Mutations in a minibinder against an LprI-like domain protein

The target is the lysozyme inhibitor LprI-like N-terminal domain-containing protein from Pacificitalea manganoxidans.

Target sequence: MTTLAGLGLVWESAAFAQDLIFDPAPVEACLAEGASDPRQCIGLAAAACMEAIPGGTTTVGMGGCADRELSYWDARLNRAYGALRPHMAQMDTGNAIPGRDLPSAEIALRDMQRAWIGFRDARCAYDAAQYGGGTGANPAFLTCMMQETGEQALALEADLVR

Starting binder, 94 residues: SKVRELLEEIREIIRLHRKARKDPRYREEFNRRAERFLKELDKELGGDRDFHIAIWFARQMLKAYKKEGEAAADEMEQVLRHLERMLEVELLYQ

All structures and effects on binding here are computed, not measured, and may be mistaken.

Round 1. Glu75Ala alters a residue in binder helix 4 that lies against target Thr59 and hydrogen-bonds to Thr135. Predicted affinity rises, and this design becomes the template. The alanine only grazes target Thr59, Thr135 and Gly136. The glutamate may have cost more in lost contact with water than its hydrogen bond repaid.

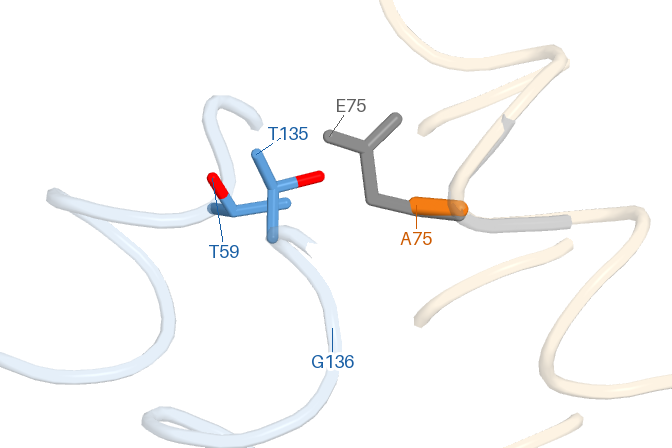
Glu75Ala beside target Thr59, Thr135 and Gly136, with the old side chain gray, the new one orange and target residues blue. Each close-up shows one of several predicted models, with close polar atoms joined by dashes; only those that persist from model to model count as bonds in the text.

Round 2. Asp50Val in binder helix 3 is paired with Gln78Ser in helix 4. Asp50 forms a salt bridge with target Arg123, while Gln78 touches target Gly134 and hydrogen-bonds to the Gly136 backbone. The variant ranks far lower in the prediction and is dropped. No reliable bound arrangement emerges, so its contacts cannot be read. Valine's lack of charge, serine's short reach or both could be responsible.

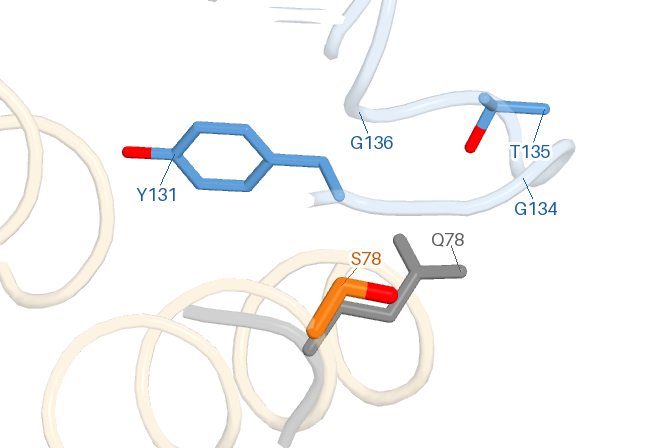
Gln78Ser with target Tyr131, Gly134, Thr135 and Gly136.

Round 3. The mutations are Arg49His in helix 3 and His82Lys in helix 4. Binder Arg49 forms salt bridges with target Glu148 and Glu151 but sits near the like-charged Arg123; binder His82 rests on target Gln130 and Tyr131. Predicted binding is improved, and both mutations enter the template. His49 hydrogen-bonds to target Arg123, Glu148 and Glu151, while Lys82 keeps the old packing and adds a salt bridge to target Asp127. Relief of repulsion and the new charge pair are both plausible contributors.

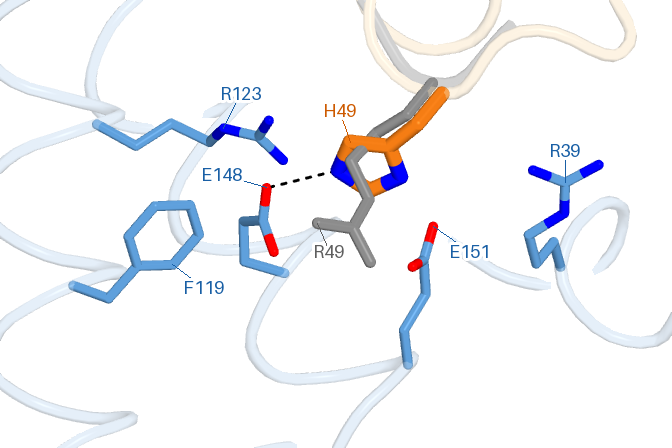
Arg49His with target Arg39, Phe119, Arg123, Glu148 and Glu151.

Round 4. His52Arg in helix 3 accompanies Arg85Phe in helix 4. Binder His52 makes only glancing contact with target Arg39 and Gln147, and Arg85 hydrogen-bonds to the backbone of target Gln130. The pair comes out ahead in the prediction and is carried forward. Arg52 hydrogen-bonds to target Gln147, forms a salt bridge with Glu151 and lies against Arg39 despite their shared charge. Phe85 merely brushes target Gln130. The contacts point toward the arginine's longer reach, although neither mutation is tested alone.

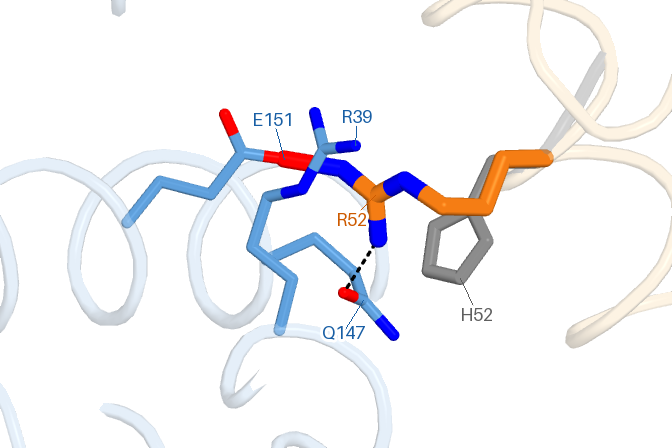
His52Arg with target Arg39, Gln147 and Glu151.

Round 5. Trp56Phe and Lys82Phe are made together. Trp56, in binder helix 3, packs against target Gly43, Thr143 and Met146, and Lys82 engages target Asp127, Gln130 and Tyr131. Predicted affinity falls sharply, so the template stands. Phe56 keeps the same partners with a smaller ring, whereas Phe82 loses the salt bridge and scarcely reaches target Gln130. Binder Ala64 and Glu68 also leave target Thr57, while nearby residues gain contact with target Thr59 and Met62. The helix may have shifted, through either mutation.

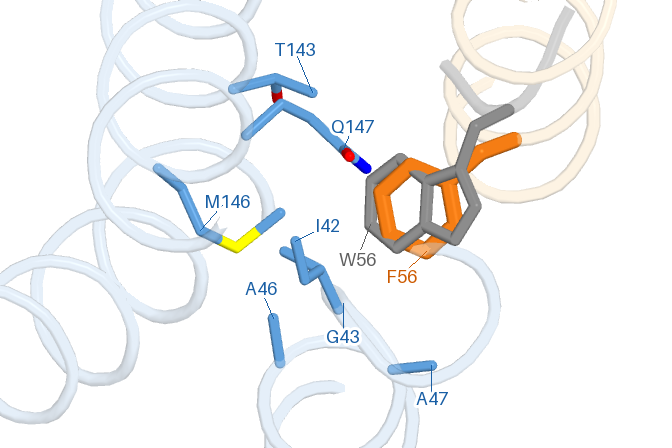
Trp56Phe with target Ile42, Gly43, Ala46, Ala47, Thr143, Met146 and Gln147.

Round 6. Ala64Met enlarges a residue in binder helix 3 that sits against target Thr57. Predicted affinity is much lower, and the alanine stays. The methionine touches target Thr57, Thr58, Thr59 and Met62, and binder Phe57 gains contact with target Met62, but binder Glu68 stops packing on Thr57. More contact need not mean a better fit: the large side chain probably crowds a close approach between helix and target loop.

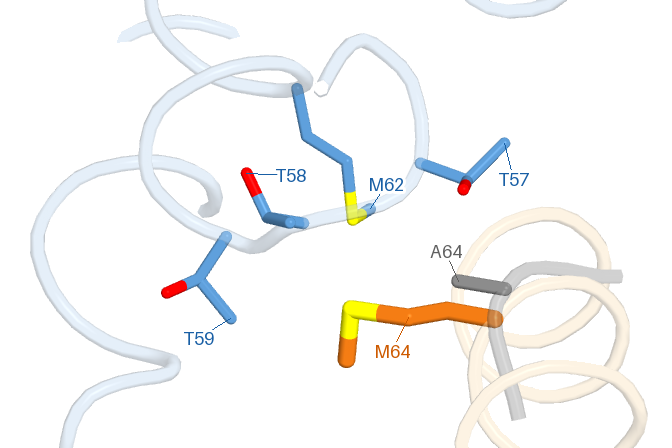
Ala64Met with target Thr57, Thr58, Thr59 and Met62.

Round 7. Phe57His and Gln60Ser both lie in binder helix 3. Phe57 packs against target Tyr131, Pro139, Ala140 and Thr143, and Gln60 against target Met50. The design finishes far behind in the prediction and is discarded. His57 hydrogen-bonds to target Tyr131 and touches Met62 and Ala140, but leaves Pro139 and Thr143. Ser60 touches target Met50 and Met62. Binder Trp56 and Met61 gain contacts, while Ala64 and Glu68 lose target Thr57. A polar ring may suit this largely nonpolar patch poorly, though the shortened residue 60 could also matter.

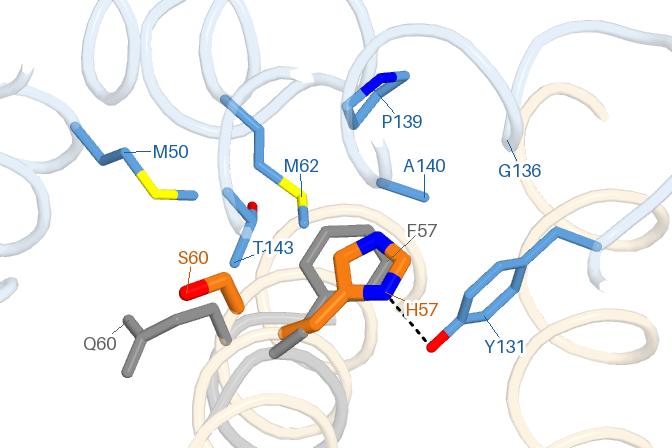
Phe57His and Gln60Ser with target Met50, Met62, Tyr131, Gly136, Pro139, Ala140 and Thr143.

Round 8. Arg32Ala changes a residue in binder helix 2 with no lasting target contact, and Gln60Arg replaces the glutamine lying on target Met50. Predicted binding is essentially unchanged, and neither mutation is adopted. Ala32 likewise makes no steady contact. Arg60 touches target Ala47 as well as Met50, and binder Lys63 and Phe85 settle against target Glu51 and Gln130, respectively. The flexible stem of arginine appears able to stand in for that of glutamine.

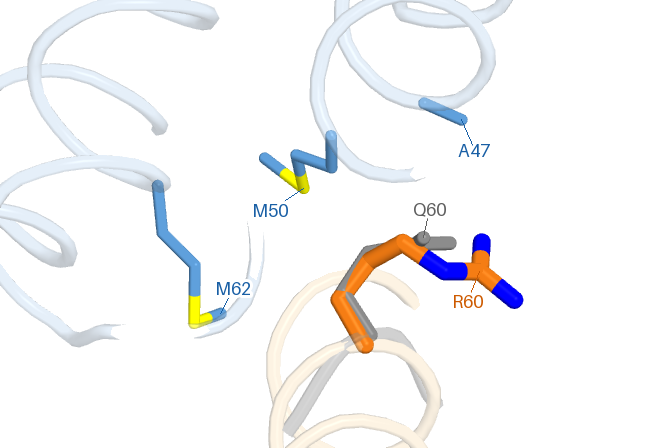
Gln60Arg with target Ala47, Met50 and Met62.

Round 9. Leu62Phe in helix 3 and Ala72Ile in helix 4 alter binder residues that have no steady contact with the target. The variant ranks higher in the prediction and becomes the template. Phe62 remains off the interface, but Ile72 reaches target Thr58 and Thr59. Binder Lys82 gains a hydrogen bond to target Gln130, and Phe85 packs against the same residue. Isoleucine plausibly fills space beside the threonines, although Phe62 could contribute from within the binder.

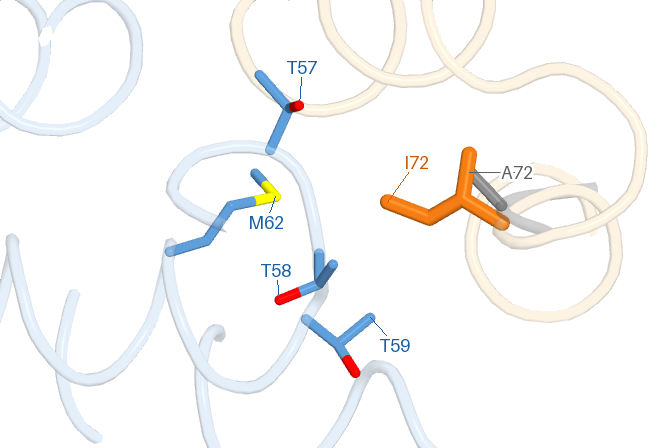
Ala72Ile with target Thr57, Thr58, Thr59 and Met62.

Round 10. Gln60Tyr puts an aromatic ring in place of the binder glutamine that contacts target Met50. Predicted binding is greatly reduced, and Gln60 is retained. Tyr60 touches target Ala47 and Met50, just as the arginine did, but binder Lys67 loses target Thr57 and Lys82 loses its hydrogen bond to target Gln130. A rigid ring may disturb the seating of the binder where a flexible chain can adapt.

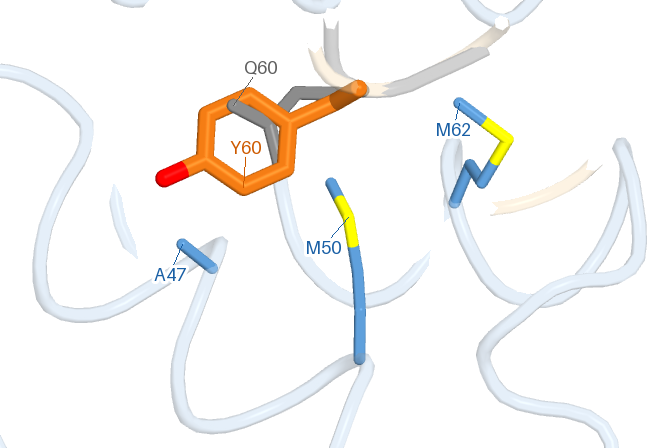
Gln60Tyr with target Ala47, Met50 and Met62.

Round 11. Glu68Gln is combined with Lys82Leu. Glu68, in binder helix 3, touches and hydrogen-bonds to target Thr57; Lys82 bonds to target Asp127 and Gln130 and lies against Gln130 and Tyr131. Predicted affinity is lower, leaving the template as it is. Gln68 preserves the glutamate's contacts, whereas Leu82 keeps only the packing. Binder Gln78 and Val79 gain contact with target Tyr131, but the hydrogen bonds from His49 to target Arg123 and from Gln78 to the target Thr135 backbone disappear. Loss of the lysine's polar tip is the likelier cause, though it is not isolated here.

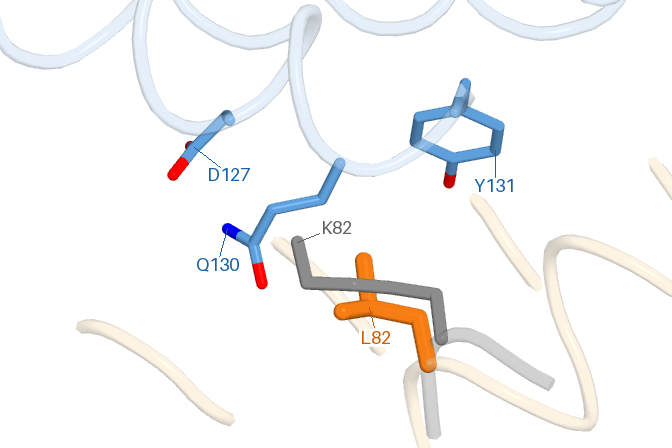
Lys82Leu with target Asp127, Gln130 and Tyr131.

Round 12. His49Phe and Arg52Leu make neighboring binder positions hydrophobic. His49 hydrogen-bonds to target Arg123, Glu148 and Glu151, and Arg52 engages target Arg39, Gln147 and Glu151. The pair ranks far lower in the prediction and is not kept. Phe49 lies against target Arg39, Gln147, Glu148 and Glu151, Leu52 touches only Arg39, and binder Ile53 gains target Cys144. Covering charged groups without offering them polar partners probably explains the decline.

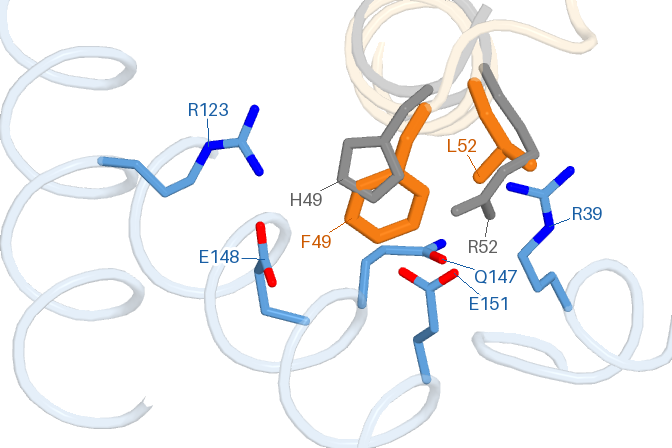
His49Phe and Arg52Leu with target Arg39, Arg123, Gln147, Glu148 and Glu151.

Round 13. Met61His and Lys63Tyr are introduced in binder helix 3, where Met61 packs against target Met62 and Lys63 forms a salt bridge with target Glu51. Predicted affinity drops steeply, and the template is unchanged. Each new residue touches the same partner, but the salt bridge is gone. Binder Ile72 gains target Met62, while Lys67 leaves target Thr57 and Gln78 loses Gly134 and the Thr135 backbone. The missing charge pair and a polar ring against methionine may each contribute.

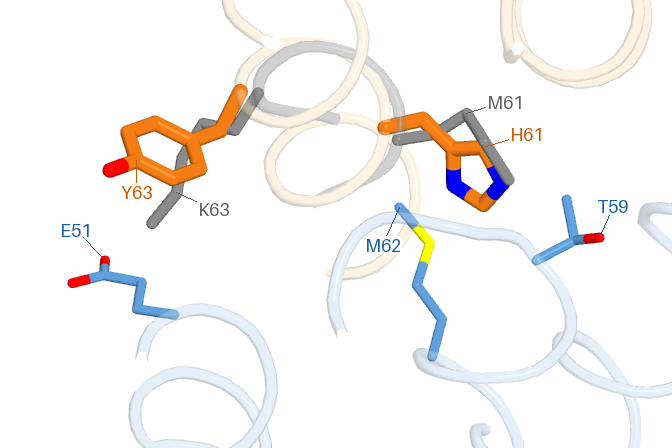
Met61His and Lys63Tyr with target Glu51, Thr59 and Met62.

Round 14. Arg52Lys and Phe57Met preserve charge and hydrophobicity, respectively. Binder Arg52 contacts target Arg39, Gln147 and Glu151, and Phe57 contacts target Tyr131, Pro139, Ala140 and Thr143. This variant comes out behind in the prediction and is set aside. Lys52 keeps the polar bonds but leaves target Arg39, and Met57 keeps its packing except against target Tyr131. The flat groups of arginine and phenylalanine may supply surface that these slimmer chains lack, though their shares cannot be separated.

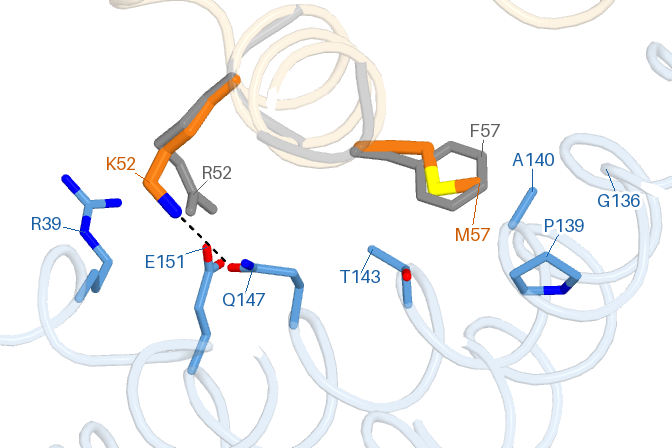
Phe57Met and Arg52Lys with target Arg39, Gly136, Pro139, Ala140, Thr143, Gln147 and Glu151.

Round 15. Lys82Gln neutralizes the binder residue that pairs with target Asp127 and contacts Gln130 and Tyr131. Predicted affinity falls, and the lysine stays. Gln82 retains the packing and the hydrogen bond to target Gln130, but not the salt bridge. As in round 11, binder Gln78 gains target Tyr131 and His49 loses its bond to target Arg123. This single mutation suggests that the positive charge matters, consistent with the leucine and phenylalanine variants.

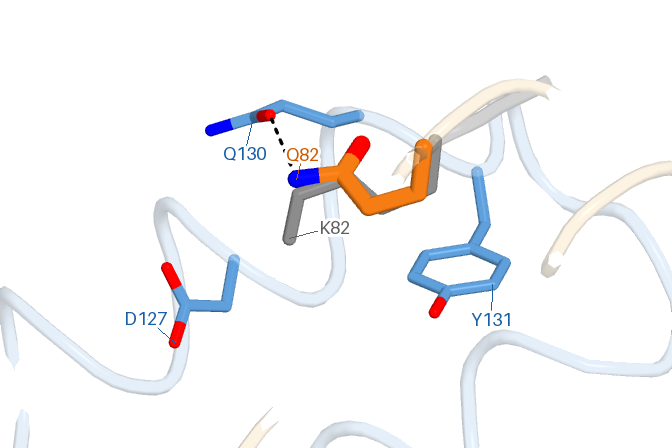
Lys82Gln with target Asp127, Gln130 and Tyr131.

The best design is the template from round 9, carrying Arg49His, His52Arg, Leu62Phe, Ala72Ile, Glu75Ala, His82Lys and Arg85Phe. It ranks far above the starting binder in predicted binding, and its interface is modelled with confidence.

Final sequence: SKVRELLEEIREIIRLHRKARKDPRYREEFNRRAERFLKELDKELGGDHDFRIAIWFARQMFKAYKKEGEAIADAMEQVLRKLEFMLEVELLYQ

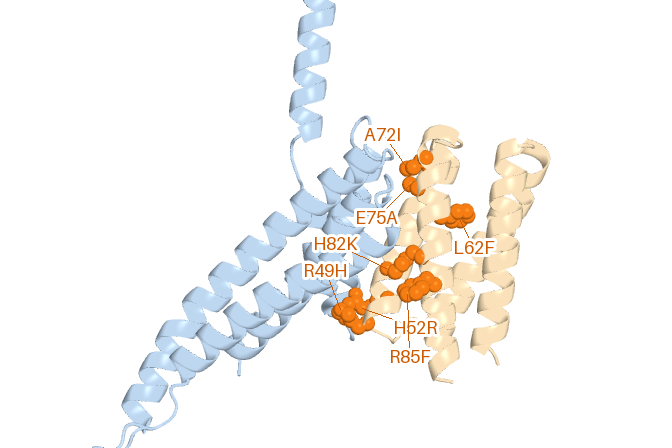
The final complex, with the target pale blue, the binder pale orange and side chains that differ from the start as orange spheres.

Against this target, the predictions favor a nonpolar center on binder helix 3 with polar partners around it. At the center, binder Ile53 meets target Gln147, Trp56 covers Gly43, Thr143 and Met146, Phe57 covers Tyr131, Pro139, Ala140 and Thr143, and Met61 meets Met62. The target's charged cluster of Arg123, Glu148 and Glu151 is matched by binder His49, Asp50 and Arg52, and target Glu51 by binder Lys63. Binder Glu68 and Gln78 hydrogen-bond to target loops. Most of these preferences rest on paired mutations or on contacts alone, as does that for a branched hydrophobic residue at binder position 72, beside target Thr58 and Thr59.

Single mutations give the clearest guidance: the predictions favor alanine at binder positions 64 and 75, a flexible chain at 60, and lysine at 82 facing target Asp127. They disfavor bulk at 64, an aromatic ring at 60 and loss of charge at 82. Less directly, they argue against smaller side chains at 56 and 57 and against hydrophobic residues facing the charged cluster.